# Design review: a minibinder for the CRM domain of CRS2-associated factor 1

A loop cysteine, flanked by a valine and a glutamate, marks this site on the CRM domain of chloroplastic CRS2-associated factor 1 from Arabidopsis thaliana.

Target sequence: EGLTRQEATNMRRKGRELMPICKLGKNGVYCDLVKNVKEAFEVCELVRIDCQGMKGSDFRKIGAKLKDLVPCVLVSFENEQILIWRGREWKSSLTTP

Starting binder: PLSLYLRDEMQNQKNLSPKLQREAKELIKEYEREVKEQGAKDFNGALKIAKKIVRKFRRLEAQ

In silico complex, binder last:
């Protein structure tokens, strides 16, 4: 199983304190976003993505496409921002040779 | 700023020994100094420094 109810609540609470550090631009170019998200997950468990350039878009569809490109768990979407978690089974390249 | 992300990753874990807590504080100060000194204005620059810091922390955890 992915997220428990308590885990999701805790992550939403933590995530509200985070500023977005990745951005999906108005053209919807995912390659730079995927690269930035993978790099960000090396230093933090939760990442907030600013999708303001995609205003009016279906953020569930954006989240689904992102999950296809980088292993992550969608935690919430609000205010045109997506909060993602790197996952329970994620392995860092920083700690392995 | 990434400093809040680093604090969450390194300092807010419940199981840190007092030694690791001190090391985490020093590493966060090192991150902040390097960002200021190098003028890391964009995400990629700050992230390169943050990765170095996290790598150091992970090696200390492994000891």
């Amino acid at each position: 199983e992915g997220l428990t109810r308590q885990e999701a609540t805790n992550m939403r609470r933590k995530g509200r304190e985070l500023m977005p550090i990745c951005k999906l631009g108005k053209n919807g170019v995912y390659c730079d976003l995927v690269k930035n998200v993978k790099e960000a997950f090396e230093v933090c468990e939760l990442v907030r993505i600013d999708c303001q350039g995609m205003k009016g878009s279906d953020f569930r569809k954006i989240g689904a496409k992102l999950k296809d490109l980088v292993p992550c768990v969608l935690v919430s979407f609000e205010n045109e921002q997506i909060l993602i978690w790197r996952g329970r089974e994620w392995k860092s390249s920083l700690t392995t040779p | 700023p990434l400093s809040l992300y680093l604090r969450d990753e390194m300092q807010n874990q419940k199981n840190l020994s007092p030694k690791l807590q001190r090391e985490a504080k020093e590493l966060i100060k090192e991150y902040e100094r390097e960002v200021k000194e190098q003028g890391a204005k964009d995400f990629n620059g700050a992230l390169k420094i943050a990765k170095k810091i996290v790598r150091k922390f992970r090696r200390l955890e492994a000891q």

All structures and effects on binding described here come from computation, not from experiment. Changes are always to the binder, and each mutant is compared with the parent, the best design up to that point.

## 1. p.Glu9Tyr + p.Val54Lys

With p.Glu9Tyr in helix 1 and p.Val54Lys in helix 3, predicted affinity is lower. Neither the starting binder nor this mutant docks reliably, so contacts cannot explain the difference.

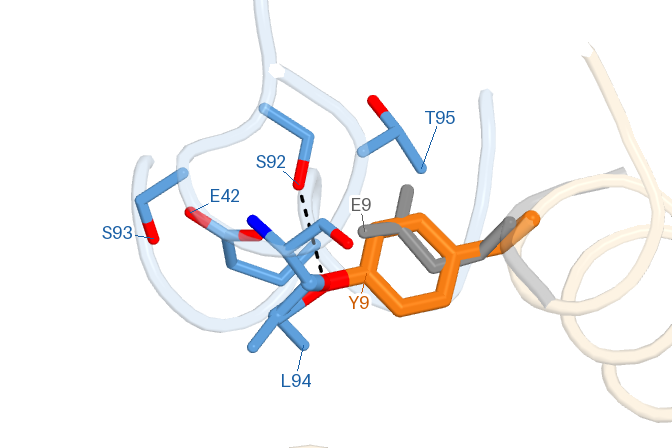
p.Glu9Tyr near target Glu42 and Leu94, with the old binder overlaid on the new pose, the old side chain gray, the new one orange and target residues blue. In every panel, a dashed line is a polar contact in that particular model; the text goes by what most predictions agree on, which may be fewer bonds.

## 2. p.Glu9Phe + p.Met10Phe

The helix 1 mutant p.Glu9Phe + p.Met10Phe is expected to be a weaker binder. It has no dependable placement to interpret, and the starting design remains the parent.

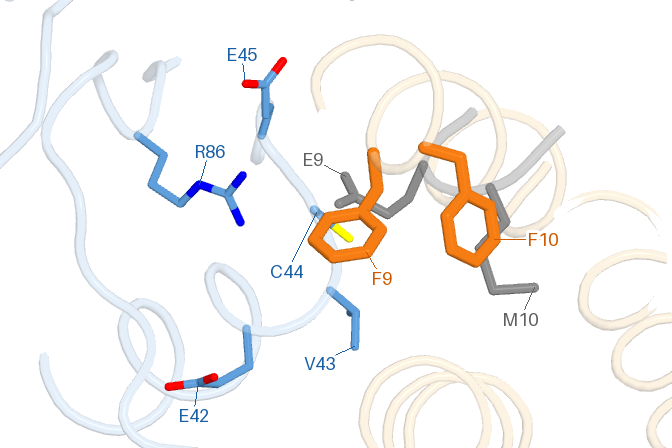
p.Glu9Phe + p.Met10Phe with target Val43, Cys44 and Glu45.

## 3. p.Asp8Phe + p.Gln11Glu

With p.Asp8Phe + p.Gln11Glu in helix 1, the modelled interface improves, making this the parent. A defined pose emerges, with Phe8 against target Lys14 and Leu18, while Glu11 has no consistent partner. A ring probably suits those hydrocarbon segments better than aspartate does, though neither change is tested alone.

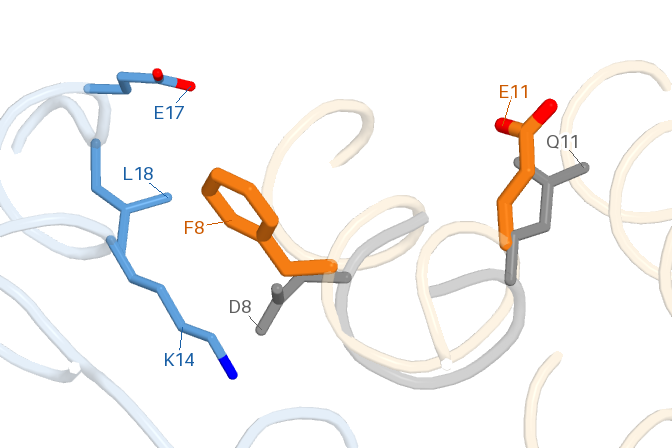
p.Asp8Phe + p.Gln11Glu with target Lys14, Glu17 and Leu18.

## 4. p.Leu4Trp + p.Leu47Arg

After p.Leu4Trp + p.Leu47Arg, predicted affinity is much lower. The parent's Leu4, in helix 1, meets target Glu17 and Leu18, and its Leu47, in helix 3, meets Glu39 and Val43. Reliable docking is lost, perhaps through excess bulk at position 4 or a charge beside the valine.

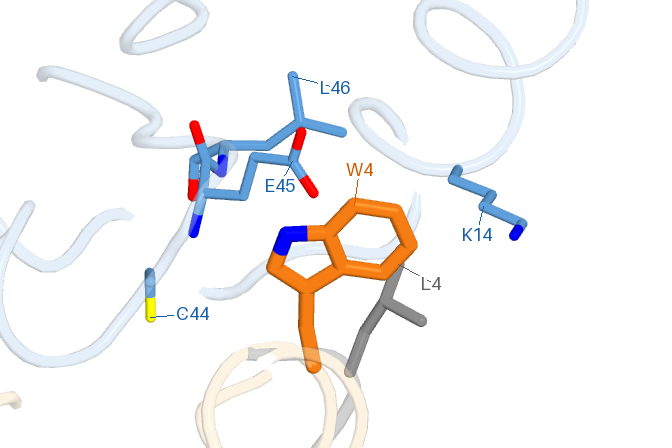
p.Leu4Trp with target Lys14, Cys44 and Leu46, the parent overlaid on the new pose.

## 5. p.Tyr5Phe + p.Glu9Asp

The pair p.Tyr5Phe + p.Glu9Asp leaves predicted affinity about the same and is not kept. The parent's Tyr5, in helix 1, nestles among target Leu18, Ile21, Cys44, Leu46 and Val47, hydrogen-bonding to the backbone of Met19 and Arg48. In the mutant's shifted pose, Phe5 contacts only Met19. Asp9 forms a salt bridge with target Arg86, which may help compensate.

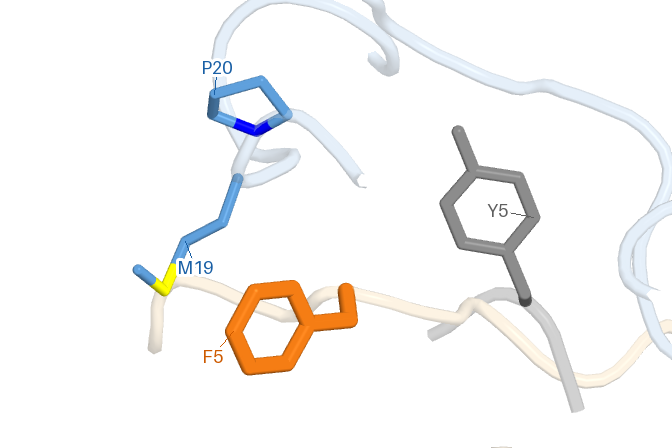
p.Tyr5Phe with target Met19 and Pro20, the parent overlaid on the new pose.

## 6. p.Glu9Phe + p.Leu47Met

With p.Glu9Phe + p.Leu47Met, the modelled interface deteriorates. The parent's Glu9 touches target Cys44 and hydrogen-bonds to the Glu45 backbone, which a phenyl ring cannot do. The mutant's placement is too uncertain to blame either change.

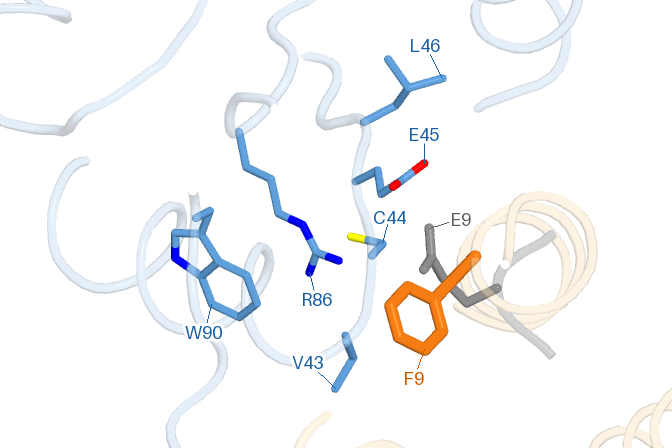
p.Glu9Phe with target Cys44, Glu45 and Arg86.

## 7. p.Pro1Thr + p.Tyr5Met

The mutant p.Pro1Thr + p.Tyr5Met is expected to be a far weaker binder, and it finds no settled pose. The parent's terminal Pro1 only grazes target Met19, so losing the ring and hydroxyl of Tyr5 is the likelier cause.

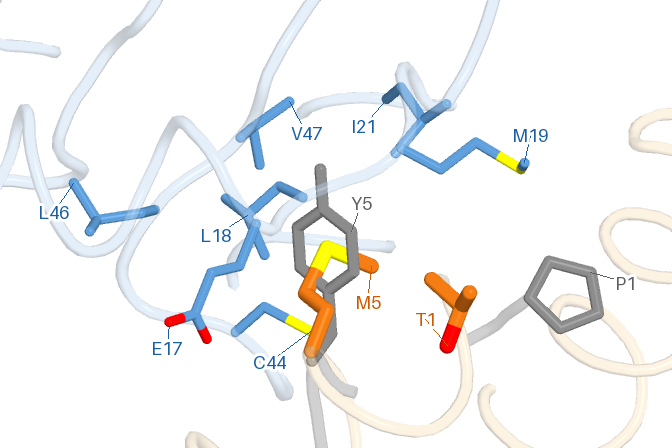
p.Pro1Thr + p.Tyr5Met with target Leu18, Met19 and Ile21.

## 8. p.Leu4Gln + p.Leu47Met

For p.Leu4Gln + p.Leu47Met, predicted affinity is higher, and both changes carry forward. Gln4 keeps leucine's contact with target Leu18 and adds hydrogen bonds to the backbone of Glu17 and Met19. Flexible Met47 reaches target Ala40 as well as Glu39 and Val43. Either gain could outweigh the contacts that binder Leu2 and Phe43 lose with target Ile21.

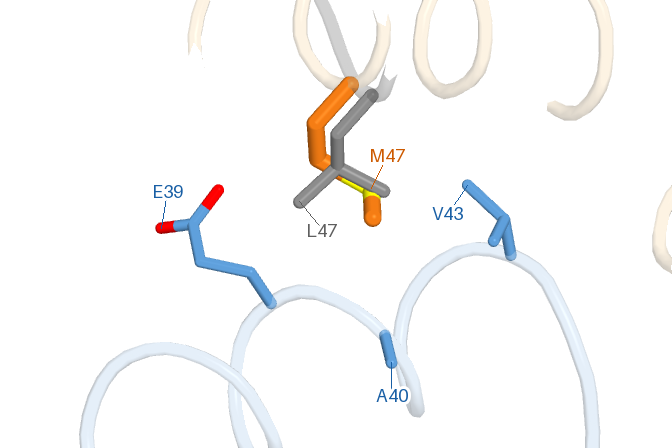
p.Leu47Met with target Glu39, Ala40 and Val43.

## 9. p.Asn12Arg + p.Lys36Arg

Introducing p.Asn12Arg in helix 1 and p.Lys36Arg in helix 2 leaves predicted affinity essentially unchanged, so the parent stays. Neither original residue engages the target steadily. Arg36 remains free, while Arg12 approaches the like charge of target Arg86, possibly offsetting packing gained elsewhere.

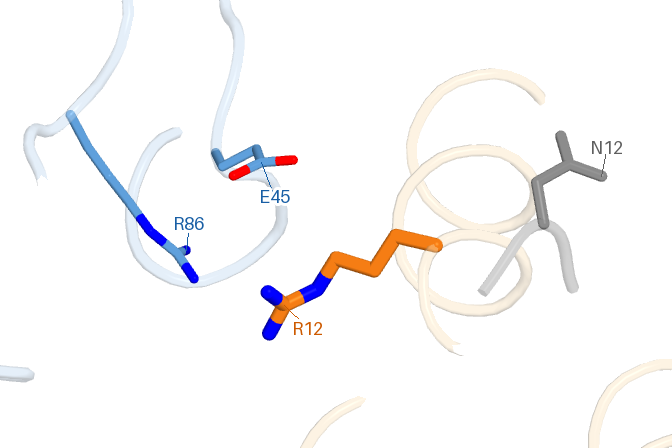
p.Asn12Arg with target Glu45 and Arg86, the parent overlaid on the new pose.

## 10. p.Glu9Phe + p.Glu61Gln

The mutant p.Glu9Phe + p.Glu61Gln is expected to bind about as well as the parent and is set aside. Phe9 lies against target Val43 and Cys44. Replacing glutamate removes both a hydrogen bond and a charge repulsion with target Glu45, effects that may cancel. Position 61, in helix 3, has no steady contact either way.

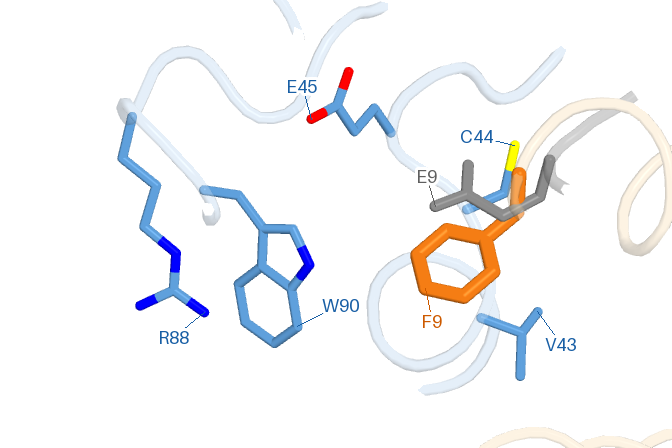
p.Glu9Phe with target Val43, Cys44 and Glu45.

## 11. p.Tyr5Phe + p.Ala50Ile

With p.Tyr5Phe + p.Ala50Ile, the modelled interface deteriorates sharply, and the pose becomes uncertain. Phe5 has no hydroxyl to offer the backbone of target Met19 and Arg48. Isoleucine might also crowd target Val43, which Ala50 in helix 3 only brushes.

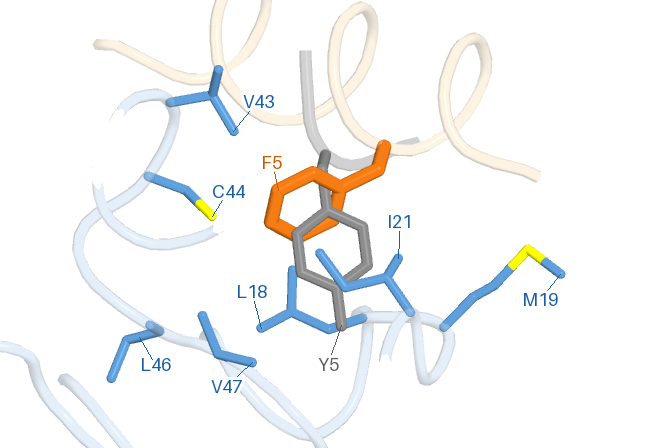
p.Tyr5Phe with target Leu18, Met19, Ile21 and Cys44.

## 12. p.Tyr5Phe + p.Val54Ile

Combining p.Tyr5Phe + p.Val54Ile gives much lower predicted affinity and no trustworthy pose. Enlarging Val54 could disturb its fit against target Val43, but the missing hydroxyl is a suspect shared with the previous mutant.

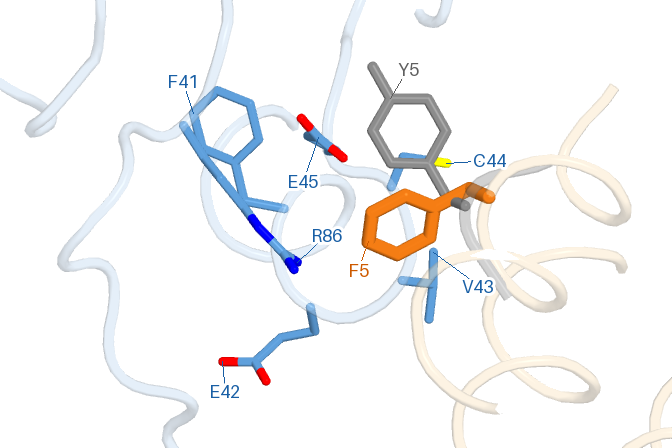
p.Tyr5Phe with target Glu42, Val43 and Cys44, the parent overlaid on the new pose.

## 13. p.Pro1Ser + p.Met10Phe + p.Asn12Arg + p.Asn44Lys

With p.Pro1Ser + p.Met10Phe + p.Asn12Arg + p.Asn44Lys, the modelled interface improves slightly, and all four are kept. Arg12 now forms a salt bridge with target Glu45, though Arg86 remains close. Ser1 gives up proline's contact with target Ile21, Phe10 has no steady partner, and Lys44 in helix 3 skims target Glu39 instead of Asn36. The salt bridge may contribute, but the same arginine does not form it in mutant 9.

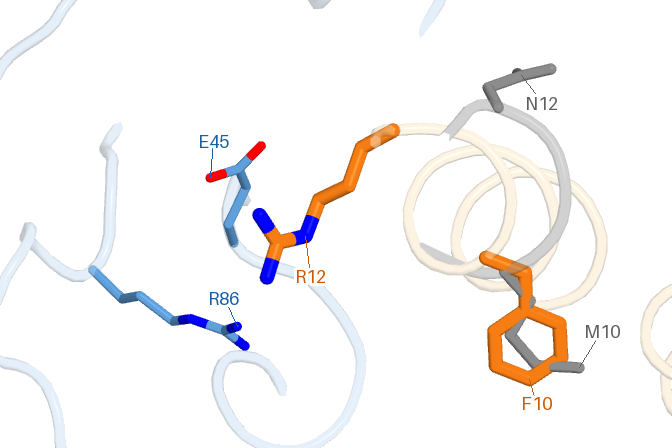
p.Met10Phe + p.Asn12Arg with target Glu45 and Arg86, the parent overlaid on the new pose.

## 14. p.Tyr5Phe + p.Arg59Lys

The mutant p.Tyr5Phe + p.Arg59Lys is expected to be a much weaker binder, with no clear placement. The parent's Arg59, in helix 3, hardly reaches target Pro97, so the loss of Tyr5's hydrogen bonds is the more plausible explanation.

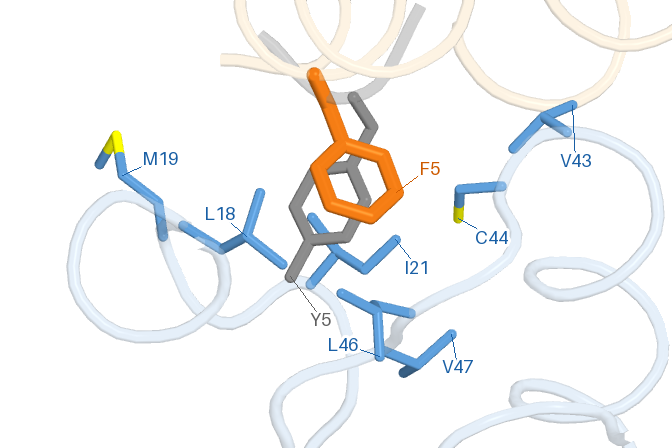
p.Tyr5Phe with target Met19, Ile21 and Val47.

## 15. p.Glu9Leu + p.Arg12His + p.Phe43Ile + p.Met47Leu

After p.Glu9Leu + p.Arg12His + p.Phe43Ile + p.Met47Leu, predicted affinity is far lower. In the parent, Glu9 and Arg12 form salt bridges with target Arg86 and Glu45, respectively. On helix 3, Phe43 covers target Ile21, Cys22 and Asn36, while Met47 covers Glu39, Ala40 and Val43. With both helices altered and docking unreliable, the cause cannot be assigned.

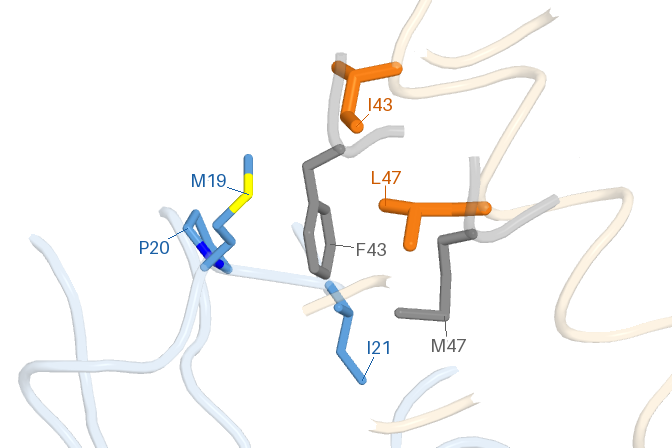
p.Phe43Ile + p.Met47Leu with target Met19, Pro20 and Ile21, the parent overlaid on the new pose.

## 16. p.Gln4Met + p.Phe8Trp

For p.Gln4Met + p.Phe8Trp, predicted affinity is roughly level, and neither change is retained. Trp8 trades phenylalanine's contact with target Leu18 for Met11 and hydrogen-bonds to Glu45. Met4 loses glutamine's bonds to the target backbone, which may cancel any benefit.

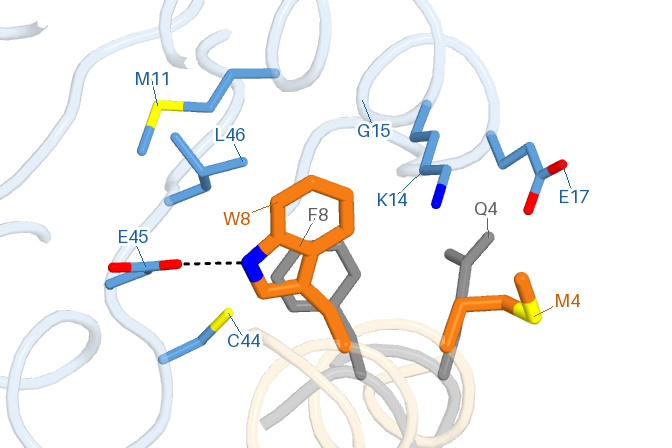
p.Gln4Met + p.Phe8Trp with target Met11, Lys14, Glu17 and Glu45.

## 17. p.Glu9Phe + p.Glu61Lys

The mutant p.Glu9Phe + p.Glu61Lys is expected to be a slightly stronger binder and is kept. The changed residues' contacts do not explain this: Phe9 only brushes target Val43 and Cys44, surrendering bonds to Glu45 and Arg86, and Lys61 has no steady partner. Elsewhere, binder Glu11, Lys51 and Val54 gain contacts with target Lys14, Glu39 and Leu94, respectively, while binder Gln4 and Phe8 lose some of theirs.

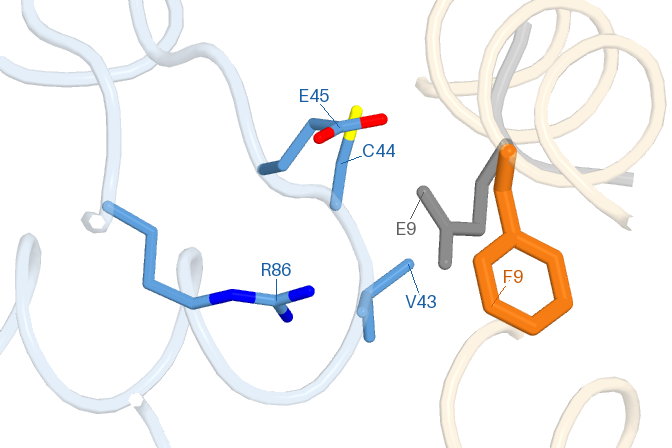
p.Glu9Phe with target Val43, Cys44, Glu45 and Arg86.

## The resulting design

Mutant 17 is the best overall, with far higher predicted affinity than the start, although confidence in its modelled interface is only moderate.

Final binder: SLSQYLRFFFERQKNLSPKLQREAKELIKEYEREVKEQGAKDFKGAMKIAKKIVRKFRRLKAQ

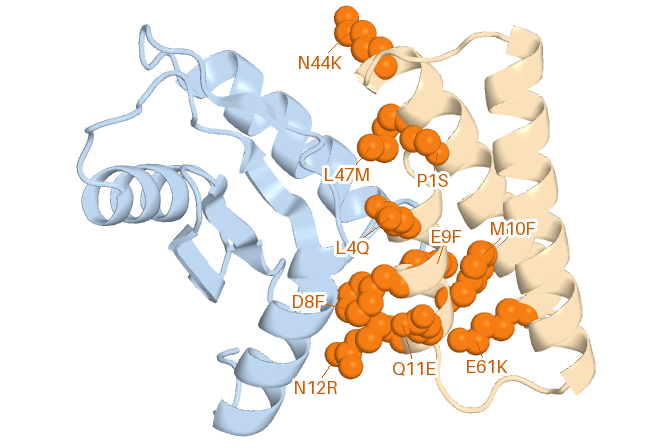
The whole final complex, with the target pale blue, the binder pale orange and side chains that differ from the start as orange spheres.

## What this target wants

The predictions favor two helices presenting hydrophobic side chains edged with polar ones. Because changes always come in groups, individual preferences are inferences.

On binder helix 1, they favor tyrosine at position 5, its ring among target Leu18, Ile21 and Cys44 and its hydroxyl available to the backbone. Position 8 suits phenylalanine or tryptophan, and position 4 a hydrogen-bonding glutamine. Binder Glu11 and Arg12 complement target Lys14 and Glu45. Position 9 depends on context, since phenylalanine there accompanies lower, unchanged and slightly higher predicted affinity.

On helix 3, they favor nonpolar Phe43 against target Ile21, and Met47, Ala50 and Val54 around target Val43, with binder Lys51 pairing with target Glu39.

They argue against combining tryptophan at position 4 with arginine at 47, and above all against replacing Tyr5. Every mutant lacking it has far lower predicted affinity than its parent, except one that breaks even in a shifted pose.